User: The target is a DNA-directed RNA polymerase sigma-70 factor from Bacteroidota.

Target sequence: MLNNNDIIAGCIKKDRQAQKSLYQKYAAKMFGFCLRYSNSRADAQDLLQDGFIKVFDSIATLNNTSQLEGWMTRIFINLAMSRFRKSVHGPVMVEVVDILDDTSGETTTVDEPMEVNEVLACLMELPEKYRIVINMYAIDKLTHQEISEVLGTSVSNSKSLLFRARVMLKDLVEKQRNKDTGKQ

Starting nanobody, numbered sequentially: QVQLVESGGGSVQAGGSLRLSCAASGSTSSINYVGWFRQAPGKEREGVAALDTGDGYTYYADSVKGRFTVSLDNAKNTVYLQMNSLKPEDTALYYCAALLTGSLSLLRPSDYQYWGQGTQVTVSA

Co-folded model of the target and the binder:
Amino acid sequence: MLNNNDIIAGCIKKDRQAQKSLYQKYAAKMFGFCLRYSNSRADAQDLLQDGFIKVFDSIATLNNTSQLEGWMTRIFINLAMSRFRKSVHGPVMVEVVDILDDTSGETTTVDEPMEVNEVLACLMELPEKYRIVINMYAIDKLTHQEISEVLGTSVSNSKSLLFRARVMLKDLVEKQRNKDTGKQ
Amino acid sequence: QVQLVESGGGSVQAGGSLRLSCAASGSTSSINYVGWFRQAPGKEREGVAALDTGDGYTYYADSVKGRFTVSLDNAKNTVYLQMNSLKPEDTALYYCAALLTGSLSLLRPSDYQYWGQGTQVTVSA
């Protein structure tokens, strides 16, 4: 199996076999990404195709081959957000009313780590804007500054959206756990 | 591979308006964002505004939001910065820059790969 350096060098030269190898190596992971940011499987498949087209068109700009996966993820995030912005009528991110934002509720972490599969299943039940913010921050590791810029909102509102998204997700996870145990 | 040329700088009184242009040439299809940046004497270069060349999305620094507008003319491969209600603190050397891919920090200068030469904007009290 070719290493990443050989595959990237071939992709820069537009070699179709190298492009196929890159796709085969990362398509399943990037499709999982696309599903998390899409409202349907069909939209996720379209995003996957457009994302790899952009990757192949842009791969000559990759400065450090060890950063390939993070670099691809940022391309896919940009495309997902462009699609999200086009699909919204009216303001993309309505300001969320807070009581206080200076508390940084983000410093109060949940003691109990949640199971990844449990979280992912419940994540798809969230309203889209909250699902997007959790994906960007908790899974894809974007900063609040980056999130605010791509969504056209404030850093303060990004933090508020994340806080509410976490509360909603925790409630969904607890509801699912109570359902599984027969409690209420 | 990408060349950017700014124009439209000059001197105005406070409250006035200017329109800057950024003409792009070369491999322009690979550009994801065009950003406007400025550097006042003794200060670090700072991001002012960014435009997604694909969907027209715009983002503005808080200090200029509501006063500045970025737009794109695809036929001319030119991005404009309309600056209204100018203040003396807007005095700076203004640059346009291109971000090709791989960053989500739209107003961070270090993430932009191609830069214009800069055009001076001076706003007198």

All structures and outcomes here come from computed models of the interface, not from measurements.

What happens with L100→Q and L104→E in the binder's CDR3?

Advisor: L100 rests on the target's T61, and L104 sits among its R74, I77, N78, L142 and V150. The variant is expected to be a much weaker binder, so the starting design stays. The model cannot place it reliably. A charge among those greasy side chains is probably costly, though the edits are not separated here.

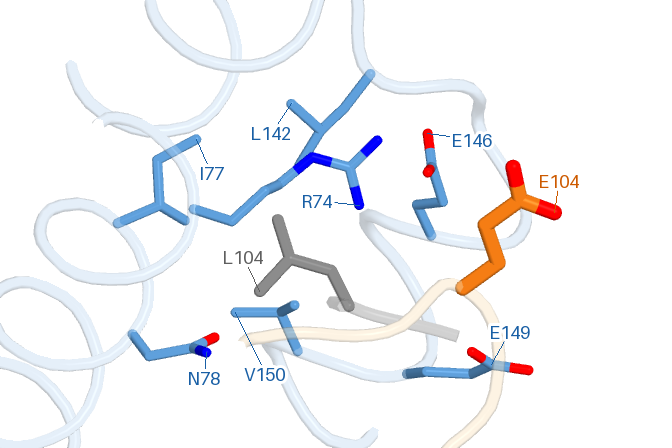
L104→E near the target's R74, I77, L142 and V150, with the old side chain gray, the new one orange and target residues blue. Dashes in these pictures mark polar contacts in a single prediction; the text follows the consensus of the predictions, so the two can differ.

User: What about D55→T and Y57→Q in CDR2?

Advisor: D55 forms a salt bridge with the target's R85 and a hydrogen bond with S82. Y57 lies against R85, V150 and G152 and hydrogen-bonds to the backbone of E149 and G152. Much weaker binding is expected, and neither edit is kept. No dependable pose emerges, plausibly because R85 loses both its charge partner and its neighboring ring.

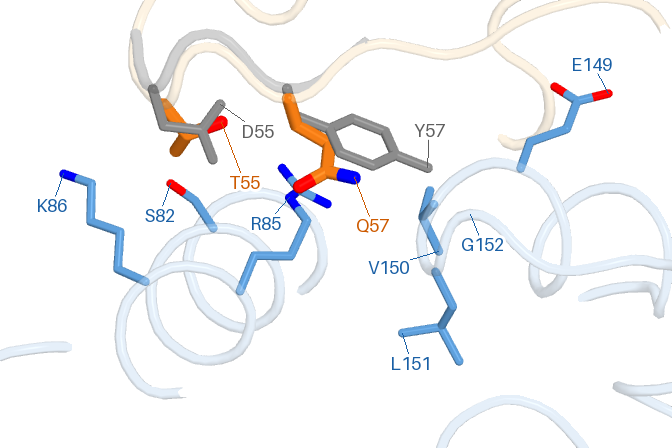
D55→T and Y57→Q, laid onto the earlier pose, near the target's S82, R85 and V150.

User: And D52→N and Y57→F in CDR2, with S105→L in CDR3?

Advisor: D52 also pairs with the target's R85, Y57 supplies the ring and hydroxyl just described, and S105 grazes E146 and E149. This variant is expected to be a stronger binder and becomes the best design so far. N52 only brushes S82 and R85, F57 trades the hydrogen bonds for contact with L151, and L105 settles against Q145 and E146. Added nonpolar contact may outweigh the lost polar bonds, but no single edit can be credited.

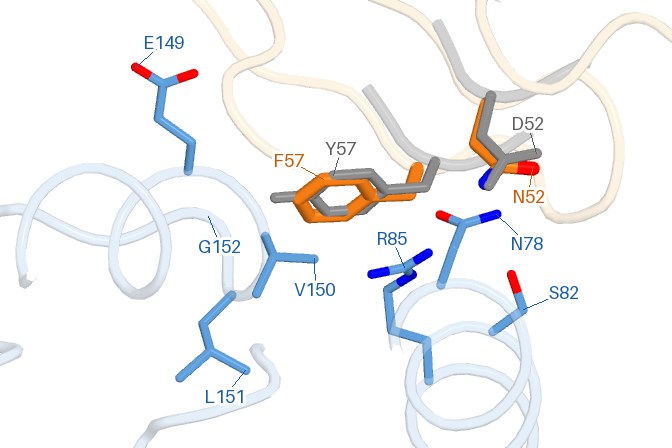
Y57→F and D52→N near the target's S82, R85, V150 and L151.

User: What does N32→S do in CDR1?

Advisor: N32 hydrogen-bonds to the target's K54. Expected binding is about the same, and N32 stays. Serine makes only glancing contact with K54 and N78, which suggests that the bond contributes little.

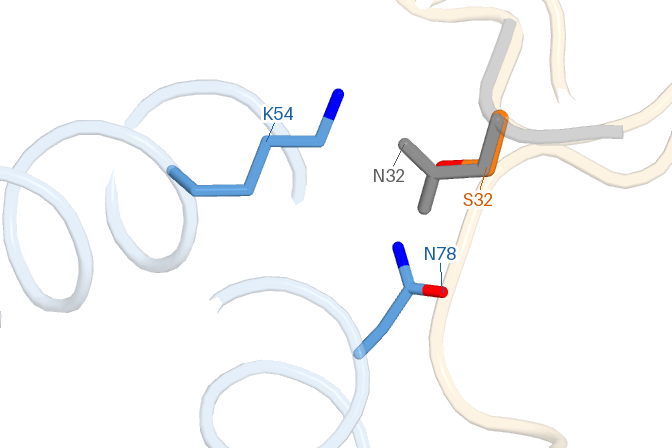
N32→S near the target's K54 and N78.

User: How does F57→I fare?

Advisor: F57 lies against the target's R85, V150, L151 and G152. With isoleucine, the nanobody is expected to be a far weaker binder, so the ring is retained. The variant has no trustworthy pose. Hydrophobicity alone seems insufficient: a flat ring can lie along an arginine in a way that a branched chain cannot.

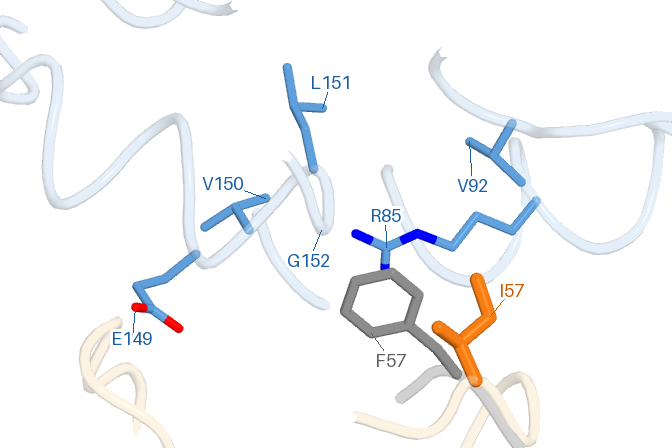
F57→I near the target's R85, V150, L151 and G152.

User: What about L100→Q alone?

Advisor: L100 touches the target's T61. The prediction is for essentially unchanged binding, and leucine remains. Glutamine makes the same contact, so the spot apparently accepts a polar side chain of similar reach. That points to L104→E as the trouble in the first variant, although the background now differs.

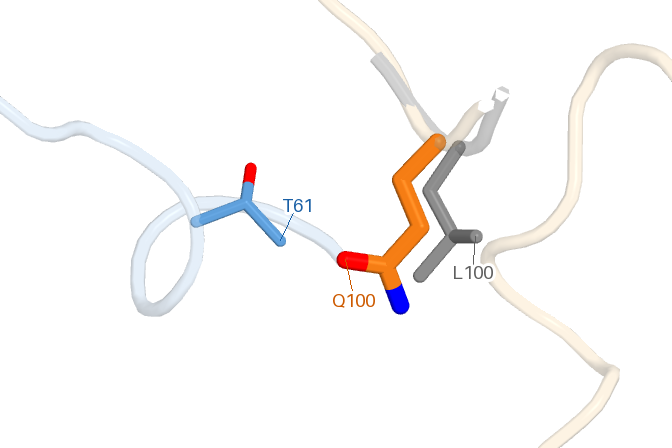
L100→Q beside the target's T61.

User: And Y33→L in CDR1 with F57→M?

Advisor: Y33 skims the target's N78 and R85, while F57 covers the patch from R85 to G152. A much weaker binder is expected, and both edits are dropped. The model finds no convincing arrangement. Losing the ring at binder position 57 could suffice, as with isoleucine, so the effect of Y33→L is unclear.

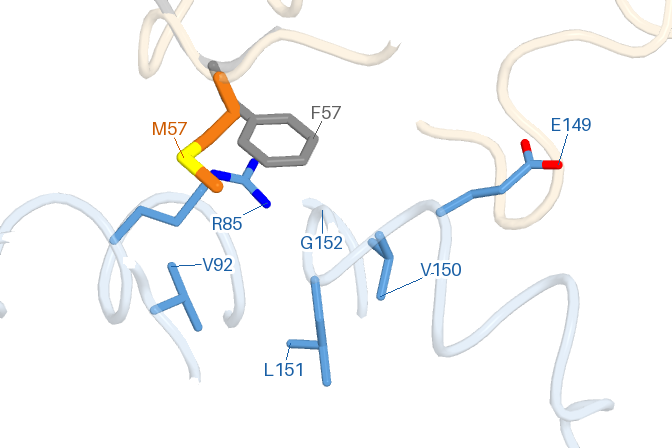
F57→M, laid onto the earlier pose, near the target's R85, V150 and L151.

User: What follows from N32→A and F57→Y?

Advisor: N32 bonds to the target's K54, and F57 contacts R85 and V150 through G152. The pair is expected to give a stronger binder, making this the best design so far. A32 has no lasting target contact, Y57 regains its hydrogen bonds to the backbone of E149 and G152, and the binder's T101 now touches K54. The restored hydroxyl is a plausible cause, but alanine may contribute too.

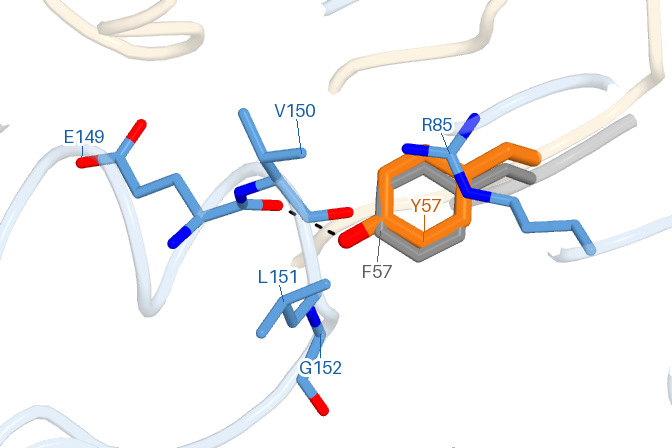
F57→Y near the target's R85, E149 and G152.

User: What about Y33→M with Y57→F?

Advisor: Y33 lightly touches the target's N78 and R85, and Y57 has its ring on R85 and its hydroxyl at the backbone. Predicted binding is far weaker, so both tyrosines stay. M33 makes no steady contact, and F57 touches R85, L151 and G152 without the hydrogen bonds. Since phenylalanine was tolerated earlier, losing the ring at position 33 may account for part of the drop.

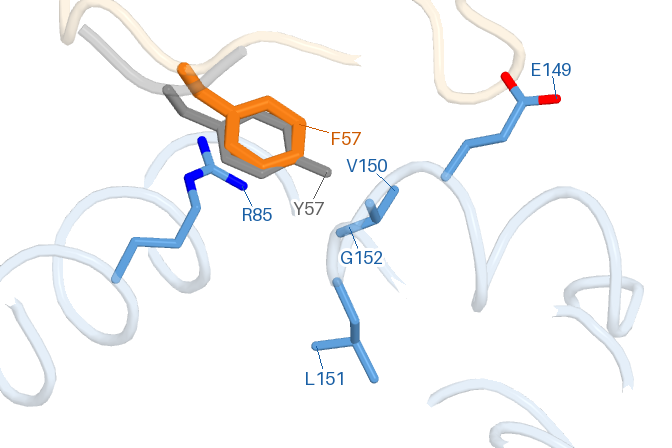
Y57→F near the target's R85, E149, L151 and G152.

User: And D55→Q with Y57→N?

Advisor: D55 engages the target's S82 and R85, and Y57 contacts R85, E149 and G152. The variant is expected to be a much weaker binder and is set aside. Its placement is uncertain. Amides can hydrogen-bond, but they offer R85 neither a negative charge nor an aromatic face, which likely matters.

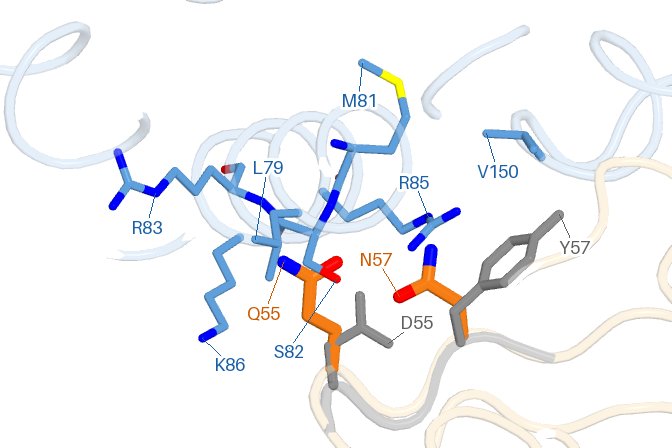
Y57→N and D55→Q, laid onto the earlier pose, near the target's S82, R85 and K86.

User: What do N52→L and, in CDR3, L107→F do?

Advisor: N52 just reaches the target's S82 and R85, and L107 grazes E149. Binding is expected to be far weaker, leaving the best design so far unchanged. No reliable pose results, and such faint contacts do not explain why. Either edit might disturb the shape of a loop.

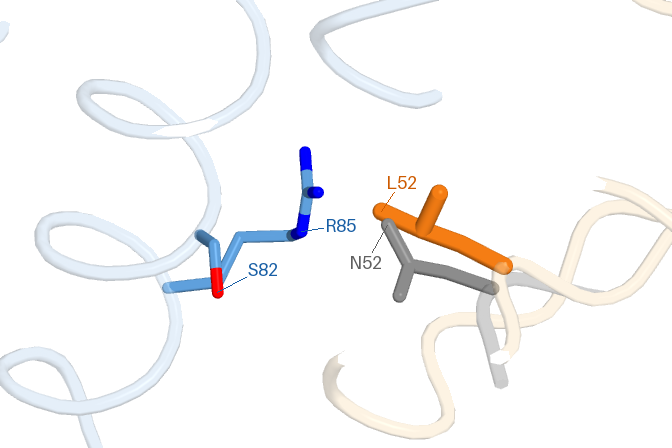
N52→L near the target's S82 and R85.

User: How about S103→G in CDR3?

Advisor: S103 makes light contact with the target's R74 and N78. Glycine is expected to make a weaker binder, so serine stays. G103 brushes only N78, and the binder's T101 loses contact with K54 and S58. Glycine's flexibility may loosen this stretch of the loop.

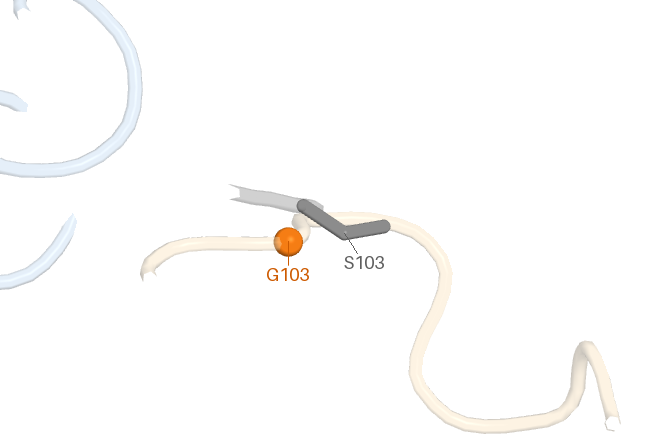
S103→G, with no target residue close enough to be drawn.

User: And L99→S, also in CDR3?

Advisor: L99 has no steady contact with the target. The variant is expected to be a stronger binder and takes over as the best design so far. S99 has no steady contact either, but other binder residues shift: L100 forms a backbone hydrogen bond with the target's K54, T101 leaves K54 and S58 for W71, and D55 reaches K86. The benefit seems indirect, perhaps from the smaller residue letting CDR3 settle differently.

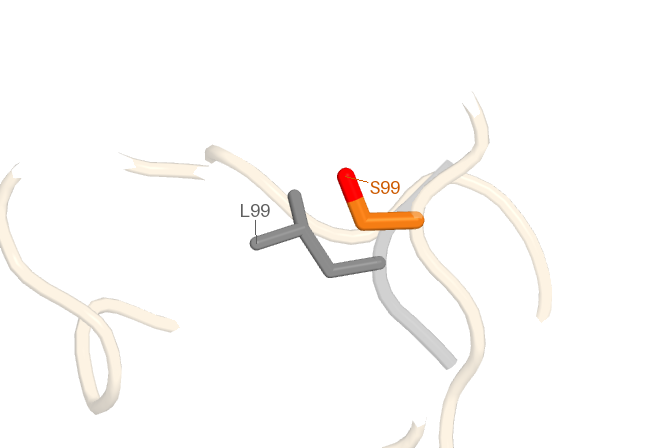
L99→S, with no target residue close enough to be drawn.

User: What happens with L100→T and T101→D?

Advisor: L100 contacts the target's K54 and T61, and T101 nestles against W71 and I75. The expectation is a much weaker binder, so neither edit carries forward. T100 keeps T61 but moves its backbone bond to S58. D101 stays against W71 and I75 and hydrogen-bonds to W71, while the binder's Y33 gains a bond to N78. The cost of burying a charge on nonpolar surface may exceed these gains, though T100 could share the blame.

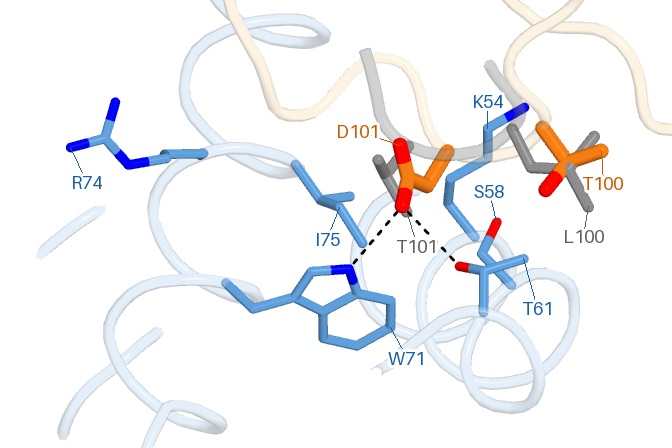
T101→D and L100→T near the target's K54, S58, T61, W71 and I75.

User: What about Y59→K in CDR2 and Y114→D in CDR3?

Advisor: Y59 leans on the target's E149, and Y114 has no persistent target contact. This variant is expected to be a far weaker binder and is discarded. Lysine might seem a natural partner for E149, but there is no credible pose to show a salt bridge. The ring at 59 may matter more than charge, or Y114 may support CDR3.

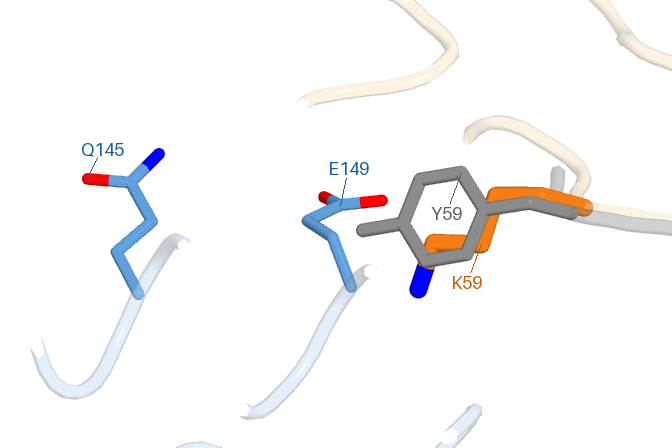
Y59→K near the target's Q145 and E149.

User: And L100→N with L106→K in CDR3?

Advisor: L100 has a backbone bond to the target's K54 and touches T61. L106 rests on E149 and bonds to it through its own backbone. Much weaker binding is predicted, and both leucines stay. The model cannot settle on a pose. Glutamine was tolerated at 100, which casts suspicion on the lysine, but the shorter asparagine is untested alone.

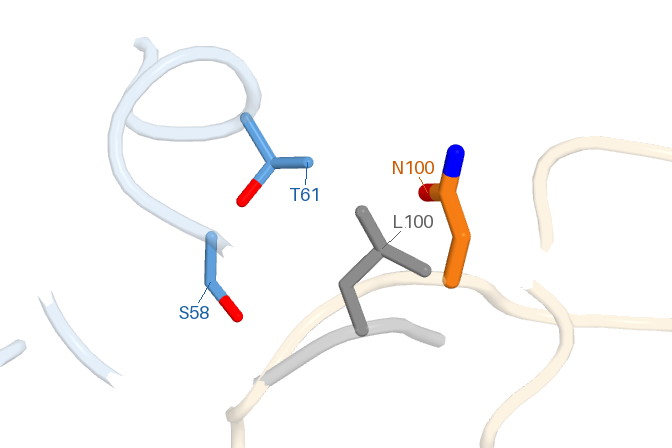
L100→N near the target's S58 and T61.

User: What do Y33→W and S103→N do?

Advisor: Y33 skims the target's N78 and R85, and S103 brushes R74, N78 and V150. Together the edits are expected to make a stronger binder, and this becomes the best design so far. W33 lies against N78 and hydrogen-bonds to it, and N103 adds a backbone bond to the same residue. The binder's T101 exchanges its packing on W71 and I75 for a hydrogen bond to W71, and D55 lets go of K86. Engaging N78 from both loops probably helps, though the edits' shares are unknown.

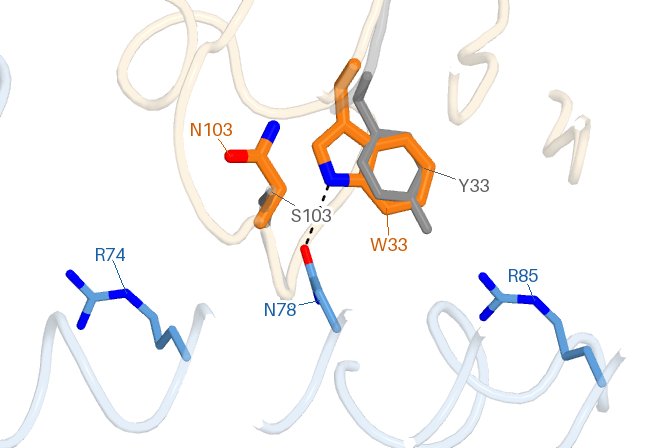
S103→N and Y33→W near the target's R74, N78 and R85.

User: Which design is best overall?

Advisor: That last variant, which has a confidently modelled interface and is expected to be a much stronger binder than the start. It carries N32→A, Y33→W, D52→N, L99→S, S103→N and S105→L, with tyrosine restored at 57.

Final sequence: QVQLVESGGGSVQAGGSLRLSCAASGSTSSIAWVGWFRQAPGKEREGVAALNTGDGYTYYADSVKGRFTVSLDNAKNTVYLQMNSLKPEDTALYYCAASLTGNLLLLRPSDYQYWGQGTQVTVSA

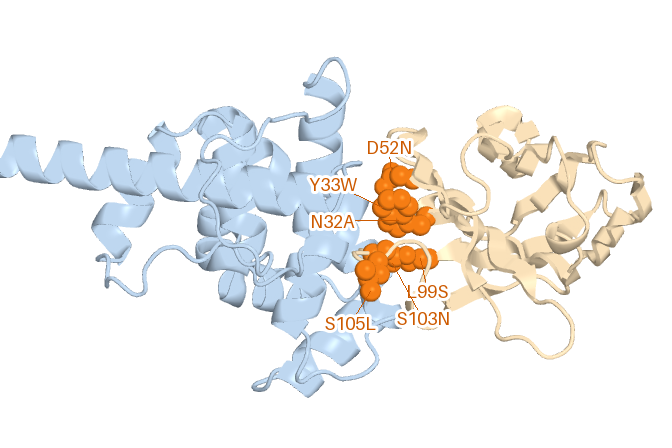
The whole final complex, with the target pale blue, the binder pale orange and the side chains that differ from the start as orange spheres.

User: What does this target want from a binder?

Advisor: In CDR2, the predictions favor an aromatic ring at 57 against the target's R85, probably best as tyrosine, whose hydroxyl reaches the backbone of E149 and G152. They also favor keeping D55 as the charge partner of R85, although it is never edited alone. The acid at 52 appears dispensable.

In CDR3, they favor leucine at 104 against the target's R74, I77 and L142, and at 105 against Q145 and E146. The binder's L106 and Y59 lie on the target's E149, and a small, uncharged T101 meets W71. For the target's N78, the preferred pairing is the binder's W33 and N103. Serine beats leucine at 99, apparently indirectly, while 32 and 100 allow some variation.

The predictions argue against a nonaromatic residue at 57 and glycine at 103. More tentatively, because these edits come in pairs, they disfavor losing the ring at 33, placing acids at 101 or 104, and putting lysine at 59 or 106 in place of a side chain that packs against the target's E149.